The target is an S1 motif domain-containing protein from Spiroplasma.

Target sequence: MGTIVNITITKIVDFGAFCDAEIDGKIYKGLIHISEIADAYVTNVADYVTVGQQMDGYVISVDESKDQAKLSLKRVSQ

Starting antibody Fv, with VH and VL each numbered sequentially: VH: QITLKESGPTLVKPTQTLTLTCTVSGFSLTEYGVHWIRQPPGKALEWLGVIWESGTTHYNAAFMSRLTITKDNSKNQVVLTMNNMDPVDTATYYCARDDFFSYSLDYWGQGTLVTVSS VL: DIQMTQSPSSLSASVGDRVTITCKASQDIDVFLAWYQQKPGKAPKLLIYDAKNRATGVPDRFSGSGYGTDFTFTISSLQPEDIATYFCQQSMRFPFTFGQGTKLEIK

The predicted pose of the binder on its target:
């Protein structure tokens, strides 16, 4: 996909952060993998995001059959 | 069609380094993470660590001083290296694929028993 | 580390019985809980993910429920091929951890 969309953080786990991602008017279950949060080595996801936070996310890929999307924070700034 | 297969030595002497290779088929290592898990005879499964599709790793702290996981995406191979083996490390070693969104282990290899003995 | 405690450690049941196994987490793991079946000499097989969702190809008689720290796995009508050990596993916090297992036998 390669687009930037609005996301809302819903859950934080050790491997990343789940979010609601609005893509073309539809809400997808998104995951920002820990490796996609920042260009630095991330040890704690909660240092970068908080549940309920709204922000921009870069869409890596979309699975339309499951309404799921892979998101990135580090790719938003290129 | 999705398969994982562990290969390597079945007998290792104490203090030696164990190297196991997980060969995958039916999916890309650029899209899925692969985990290593072991099961000592008659005991619970122990999670050792993961290598993500990005190449980033995370290890169980109990093993991280002697554990390395690497991969070669073009060869469809994930390699576990565990230094300084001890008889208590005798176990069946599995590699398994994660599901990106649930991080459950949806496909497992058959496992390989590694015995650490003099 | 999050400890996963299963109950019972073993049980014996008849074909057609409803079987229930519980799993308790020492900390809140939300829905990040999976159930596996392991037959003797075989690798574990994923049955349930995210506490309640059946994996592809898993028969309807297998189900899961729960949230937070208390989780339940149910076989609605036990079949002979269901003889196995069943494990829960949490995936919210590193290291991922497994329950000790519940050995299920046919009496």
């Amino acid at each position: 996909m390669g687009t930037i969309v609005n996301i809302t953080i819903t859950k934080i786990v050790d491997f990343g952060a789940f979010c609601d991602a609005e893509i073309d008017g539809k809400i997808y279950k998104g995951l920002i993998h820990i490796s996609e949060i920042a260009d630095a080595y991330v040890t704690n996801v909660a240092d970068y995001v908080t549940v309920g936070q709204q922000m921009d996310g870069y869409v890596i890929s979309v699975d339309e059959s499951k309404d799921q999307a892979k998101l990135s924070l580090k790719r938003v700034s290129q | 069609q999705i398969t994982l297969k562990e290969s390597g030595p079945t007998l290792v002497k104490p203090t030696q380094t164990l190297t196991l290779t997980c060969t995958v088929s039916g999916f890309s290592l650029t899209e899925y993470g692969v985990h290593w898990i072991r099961q000592p005879p008659g005991k619970a499964l122990e999670w050792l660590g993961v290598i993500w599709e990005s190449g980033t790793t995370h290890y169980n702290a109990a093993f991280m001083s002697r554990l390395t996981i690497t991969k070669d995406n073009s060869k469809n191979q994930v390699v576990l290296t565990m230094n300084n083996m001890d008889p208590v490390d005798t176990a069946t070693y599995y590699c398994a694929r994660d599901d990106f969104f649930s991080y459950s282990l949806d496909y497992w290899g058959q496992g390989t028993l590694v015995t650490v003995s003099s | 580390d999050i400890q996963m405690t299963q109950s019972p450690s073993s049980l014996s049941a008849s074909v057609g019985d409803r079987v229930t196994i519980t799993c308790k987490a020492s900390q809140d793991i939300d829905v990040f809980l999976a159930w596996y079946q392991q037959k003797p000499g075989k690798a574990p097989k994923l049955l349930i993910y995210d506490a309640k969702n059946r994996a592809t190809g898993v028969p309807d008689r297998f189900s899961g429920s729960g949230y937070g720290t208390d989780f339940t796995f149910t076989i609605s009508s036990l079949q002979p091929e269901d003889i196995a050990t069943y494990f829960c596993q949490q995936s919210m916090r590193f290291p991922f951890t497994f329950g000790q297992g519940t050995k299920l036998e046919i009496k």

All structures and binding effects described here are computed predictions, not laboratory measurements.

## Step 1

What follows for binding when VL has leucine in place of Phe32, glutamate in place of Asp50 and methionine in place of Phe96?

Prediction: Decline. VL Glu50 preserves the salt bridge to target Lys29, but VL Leu32 loses target Lys11 and Val13, and VL Met96 leaves target Phe15. Lost aromatic packing may outweigh new contacts elsewhere. The parent sequence stays, as it does unless a step improves on it.

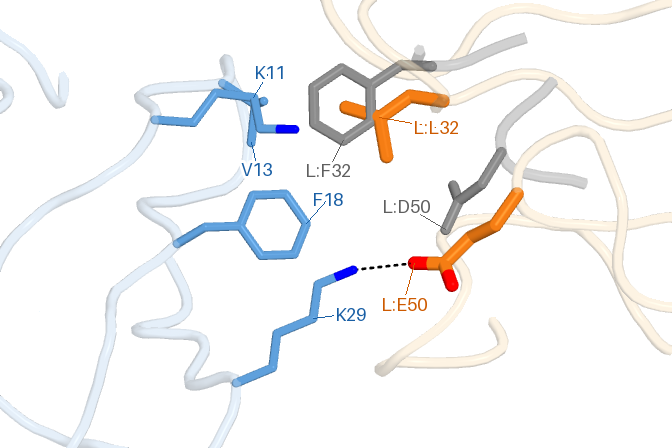
VL Leu32 and Glu50 (orange) replace phenylalanine and aspartate (gray) near target Lys11, Val13, Phe18 and Lys29 (blue). Only one of the repeated predictions is pictured each time, with dashes for its possible hydrogen bonds; only those that persist from model to model count as bonds in the text.

## Step 2

Is binding increased, decreased or unchanged with leucine in place of VL Phe32 and phenylalanine in place of VL Met92?

Prediction: Greatly decreased. VL Phe92 keeps methionine's contacts, but VL Leu32 reaches only target Val13. VL Arg93 also loses its salt bridge to target Asp14, and VL Phe94 leaves target Phe15.

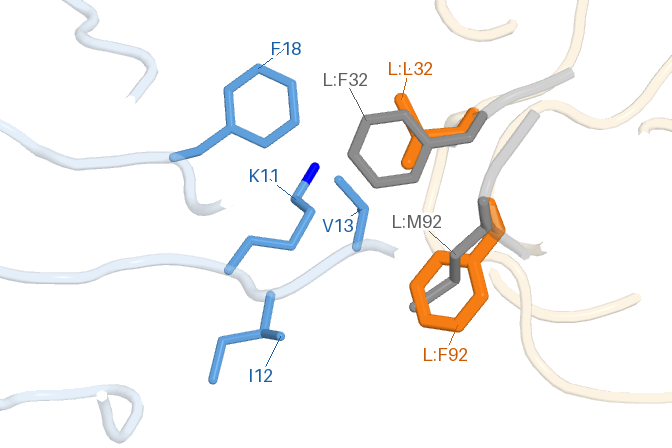
Substituted VL Leu32 and Phe92 with target Lys11, Val13 and Phe18.

## Step 3

True or false: tyrosine in place of VH Phe100 and glutamate in place of VL Met92 leave binding about equal?

Prediction: False; the variant binds worse. VH Tyr100 still lies against target Leu31, His33 and Lys70, and VL Glu92 adds a salt bridge to target Lys11. The contacts do not readily explain the decline.

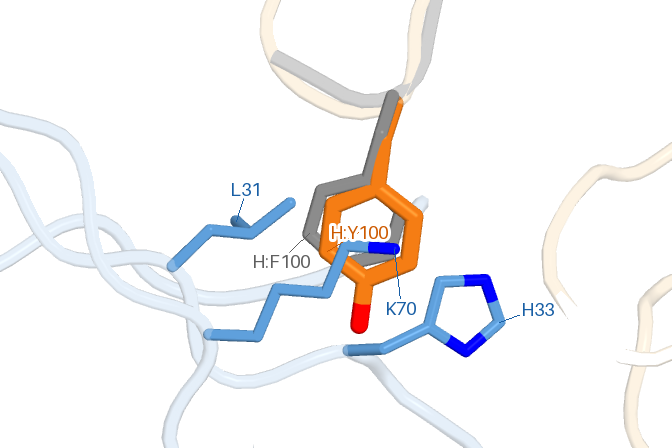
Substituted VH Tyr100 with target Leu31, His33 and Lys70.

## Step 4

What follows when VL has valine in place of Asp30, leucine in place of Phe32 and leucine in place of Phe94?

Prediction: A steep decline. No reliable bound arrangement emerges. Removing a salt bridge to target Lys11 along with two interface rings probably leaves too little to anchor VL.

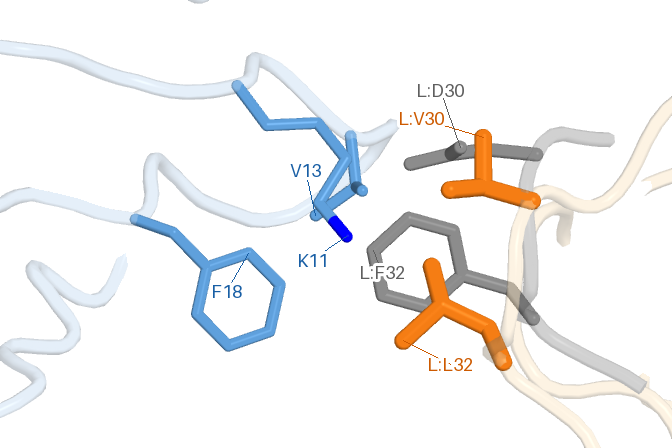
Substituted VL Val30 and Leu32 with target Lys11, Val13 and Phe18.

## Step 5

Does binding increase, decrease or hold with methionine in place of VH Glu53 and tyrosine in place of VH Phe100?

Prediction: It increases, and this variant becomes the parent sequence. VH Met53 grazes target His33 and Ser35, where glutamate had no lasting contact, and VH Tyr100 keeps phenylalanine's partners. VH Trp52 shifts from target Phe15 to Ile34, though it also did so in step 3. An uncharged position 53 may suit this edge, but neither substitution is tested alone.

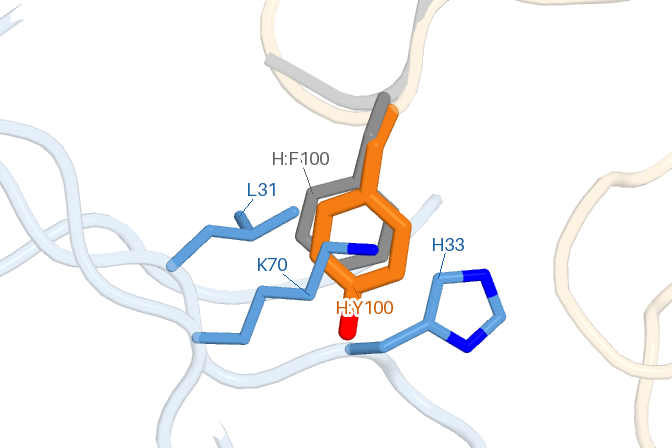
Substituted VH Tyr100 beside target Leu31, His33 and Lys70.

## Step 6

True or false: asparagine in place of VH Tyr100 and tyrosine in place of VL Phe94 leave binding about equal?

Prediction: False; the variant binds far worse. The complex is too uncertain to read contacts from. Asparagine presumably cannot replace a ring's broad packing, and the added hydroxyl may fit poorly near target Asp14 and Phe15.

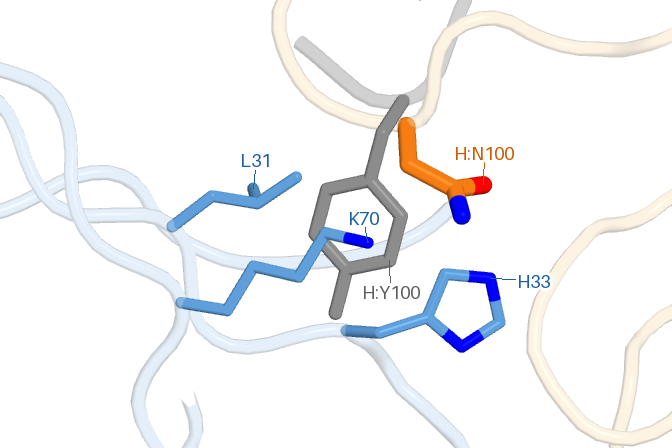
Substituted VH Asn100 with target Leu31, His33 and Lys70.

## Step 7

Which word describes the effect of glutamate in place of VH Met53, alanine in place of VH Ser104 and tryptophan in place of VL Phe96?

Prediction: Decline. VL Trp96 meets target Phe15 more fully, but VL Met92 loses target Val13, and VH Ala104 stays off the interface. VH Glu53 skims target His33 and Ser35, where restoring a charge may contribute to the loss.

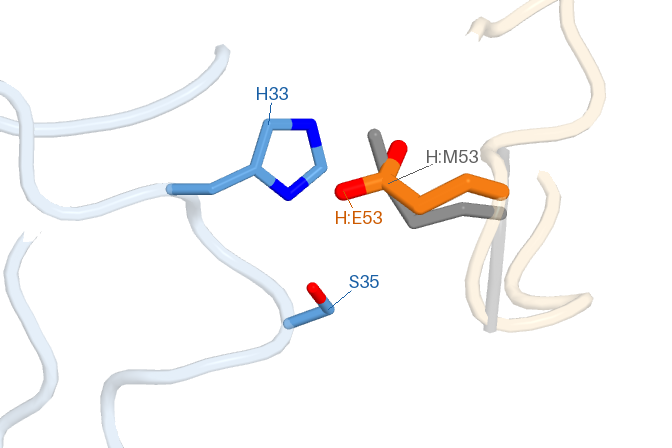
Substituted VH Glu53 with target His33 and Ser35.

## Step 8

How would you classify binding with tyrosine in place of VH Trp52, glutamine in place of VH Met53 and phenylalanine in place of VL Met92?

Prediction: Greatly decreased. All three positions keep their target partners, so the contacts leave this drop unexplained.

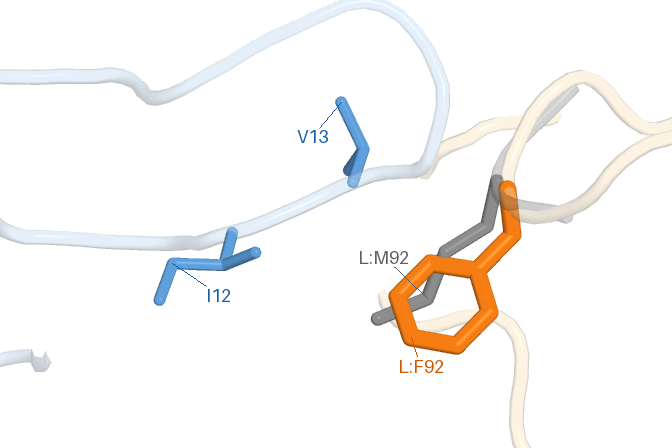
Substituted VL Phe92 with target Ile12 and Val13.

## Step 9

True or false: proline in place of VH Trp52, asparagine in place of VH Tyr103 and aspartate in place of VL Phe32 leave binding about equal?

Prediction: False; the variant binds far worse. VH Pro52 loses target Ile34, and VH Asn103 loses target His33. VL Asp32 trades packing against target Lys11, Val13 and Phe18 for a salt bridge to that lysine, apparently poor compensation for three aromatic side chains.

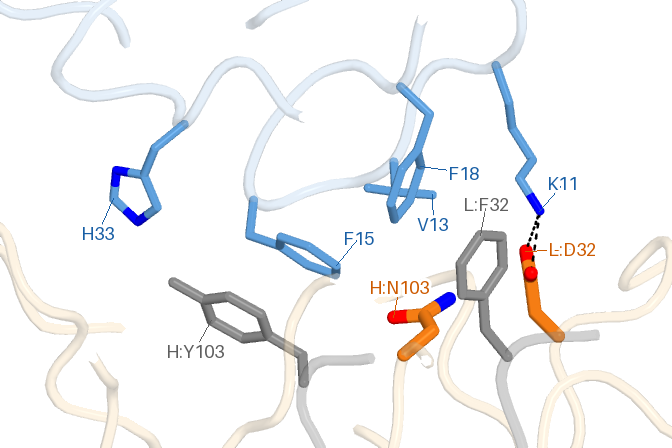
Substituted VL Asp32 and VH Asn103 with target Lys11, Val13, Phe15, Phe18 and His33.

## Step 10

What follows from aspartate in place of VH Glu31, methionine in place of VH Tyr103 and tryptophan in place of VL Val31?

Prediction: Improvement. All three join the parent sequence. VL Trp31 rests against target Lys11, which valine only brushed, and VL Phe32 gains target Phe15. VH Met103 keeps target Phe15 but gives up packing and a hydrogen bond with target His33, while VH Asp31 remains peripheral. An indole against lysine's hydrocarbon stem is a plausible gain, though the credit cannot be divided.

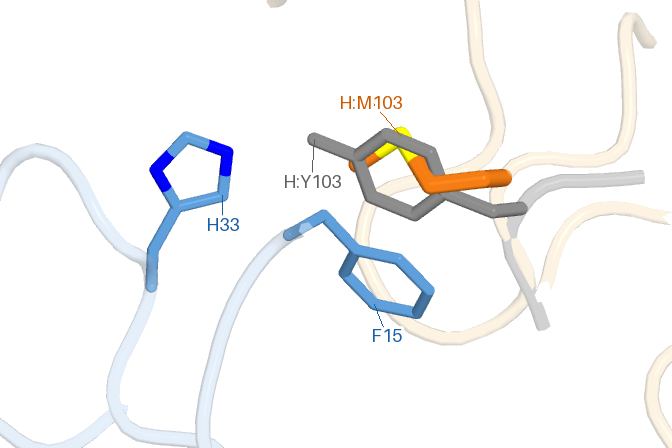
Substituted VH Met103 with target Phe15 and His33.

## Step 11

Is binding increased, decreased or unchanged with tyrosine in place of VH Trp52, serine in place of VH Thr56 and leucine in place of VL Phe32?

Prediction: About unchanged, so the parent sequence stays. VH Tyr52 loses target Ser35, and VL Leu32 loses target Lys11. New contacts may compensate: VH His58 hydrogen-bonds to target Tyr41, and VL Trp31 reaches target Phe18.

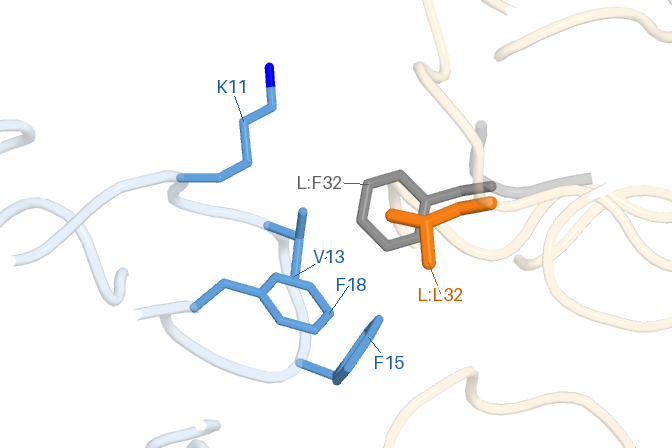
Substituted VL Leu32 with target Lys11, Val13, Phe15 and Phe18.

## Step 12

True or false: tyrosine in place of VH Trp52 and valine in place of VL Ile29 leave binding about equal?

Prediction: False; the variant binds worse. The smaller VH Tyr52 again misses target Ser35, and VL Phe94 loses target Phe15. VL position 29 has no stable target contact, so any effect there is probably indirect.

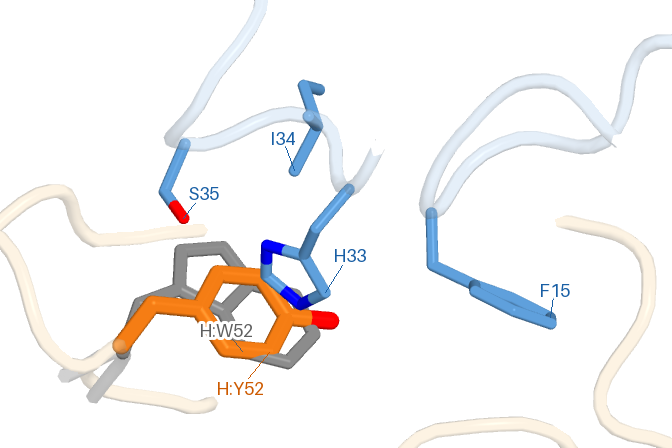
Substituted VH Tyr52 with target Phe15, His33, Ile34 and Ser35.

## Step 13

Which word describes the effect of asparagine in place of VL Phe32 and tryptophan in place of VL Phe94?

Prediction: Decline. VL Trp94 retains the old contacts, but VL Asn32 only brushes target Lys11 and Val13 and loses target Phe15 and Phe18. A small polar side chain seems ill suited to this hydrophobic patch.

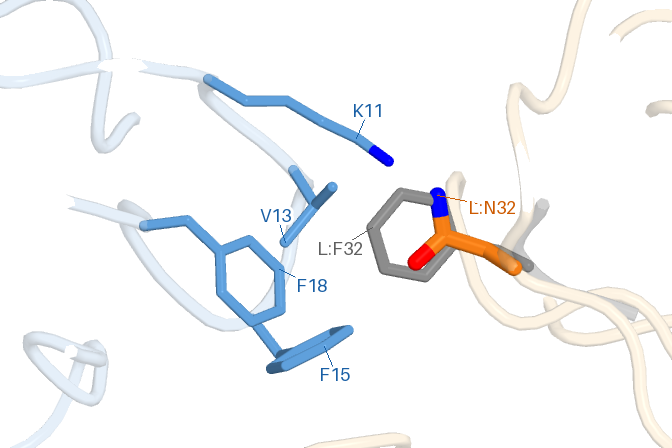
Substituted VL Asn32 with target Lys11, Val13, Phe15 and Phe18.

## Step 14

Does binding increase, decrease or hold with lysine in place of VH Tyr100 and threonine in place of VL Met92?

Prediction: It decreases sharply. VH Lys100 loses target Leu31 and His33 and brings a positive charge near target Lys70, probably repelling it. The shorter VL Thr92 keeps its backbone hydrogen bond to target Asp14 but misses target Val13.

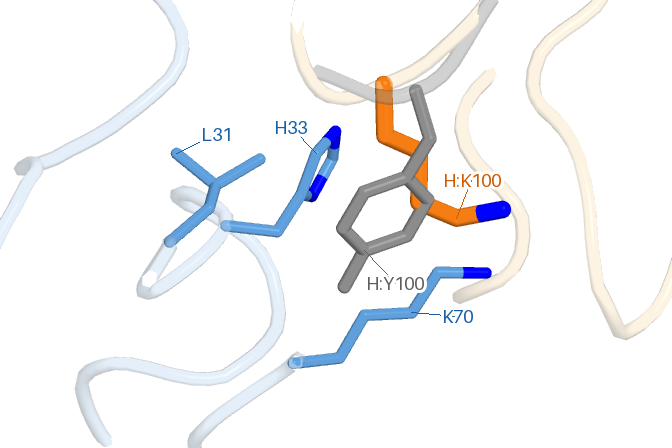
Substituted VH Lys100 with target Leu31, His33 and Lys70.

## Step 15

True or false: serine in place of VH Met103, leucine in place of VL Phe32 and phenylalanine in place of VL Met92 leave binding about equal?

Prediction: True, and the parent sequence stays. VH Ser103 still meets target Phe15. As in step 2, VL loses contacts with target Lys11, Asp14 and Phe15. Here, however, VH Met53 and Ser54 settle against target Ser35, and VH Thr57 hydrogen-bonds to target Tyr41, perhaps offsetting the losses.

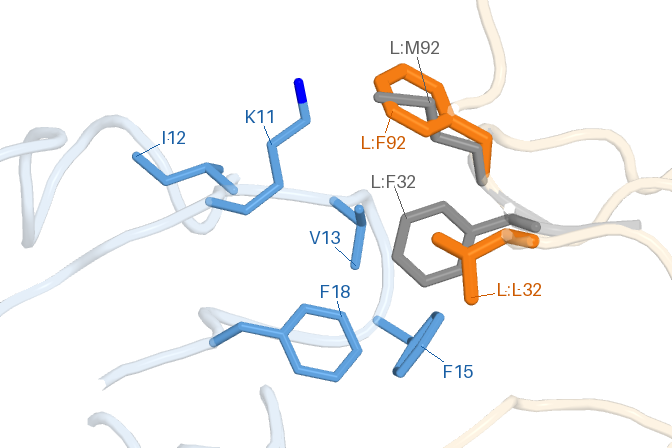
Substituted VL Leu32 and Phe92 with target Lys11, Val13, Phe15 and Phe18.

## Step 16

What follows from phenylalanine in place of VL Met92 and tyrosine in place of VL Phe94?

Prediction: A steep decline. VL Phe92 loses the backbone hydrogen bond to target Asp14, and VL Tyr94 loses target Phe15. The VH gains of step 15 recur but apparently cannot make up for this loop's poorer fit.

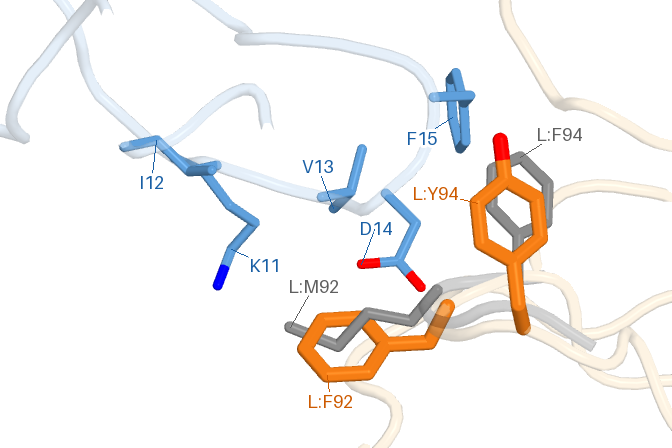
Substituted VL Phe92 and Tyr94 with target Val13, Asp14 and Phe15.

## What the predictions favor

The best design comes from step 10 and is predicted to bind far better than the start. It carries the new VH Asp31, Met53, Tyr100 and Met103, plus VL Trp31.

Final sequence: VH: QITLKESGPTLVKPTQTLTLTCTVSGFSLTDYGVHWIRQPPGKALEWLGVIWMSGTTHYNAAFMSRLTITKDNSKNQVVLTMNNMDPVDTATYYCARDDYFSMSLDYWGQGTLVTVSS VL: DIQMTQSPSSLSASVGDRVTITCKASQDIDWFLAWYQQKPGKAPKLLIYDAKNRATGVPDRFSGSGYGTDFTFTISSLQPEDIATYFCQQSMRFPFTFGQGTKLEIK

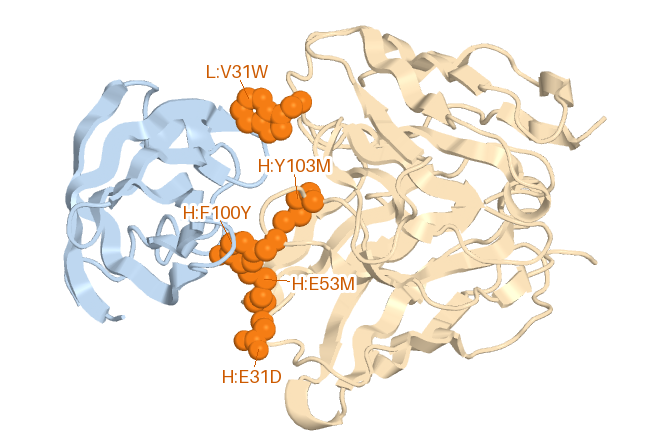
The final complex, with the target pale blue, the binder pale orange and substituted side chains as orange spheres.

The predictions favor aromatic and hydrophobic packing bordered by complementary charges. In VH, the rings of Tyr100 and Phe101 cover target Leu31 and Lys70, while Trp52 spans target His33 to Ser35. Uncharged VH Met53 meets target His33, and VH position 103 needs no ring to reach target Phe15.

In VL, Asp30 and Trp31 offer target Lys11 an opposite charge and a broad surface. VL position 32 favors a hydrophobic side chain against target Val13, Phe15 and Phe18: phenylalanine, with leucine tolerated in some combinations. VL Met92, Arg93 and Phe94 hold target Asp14 through backbone hydrogen bonds and a salt bridge, and are best kept.

The predictions disfavor small polar residues at VL 32, asparagine or lysine at VH 100, and trading packing for a salt bridge. Because every step combines substitutions, these preferences for individual positions remain inferences.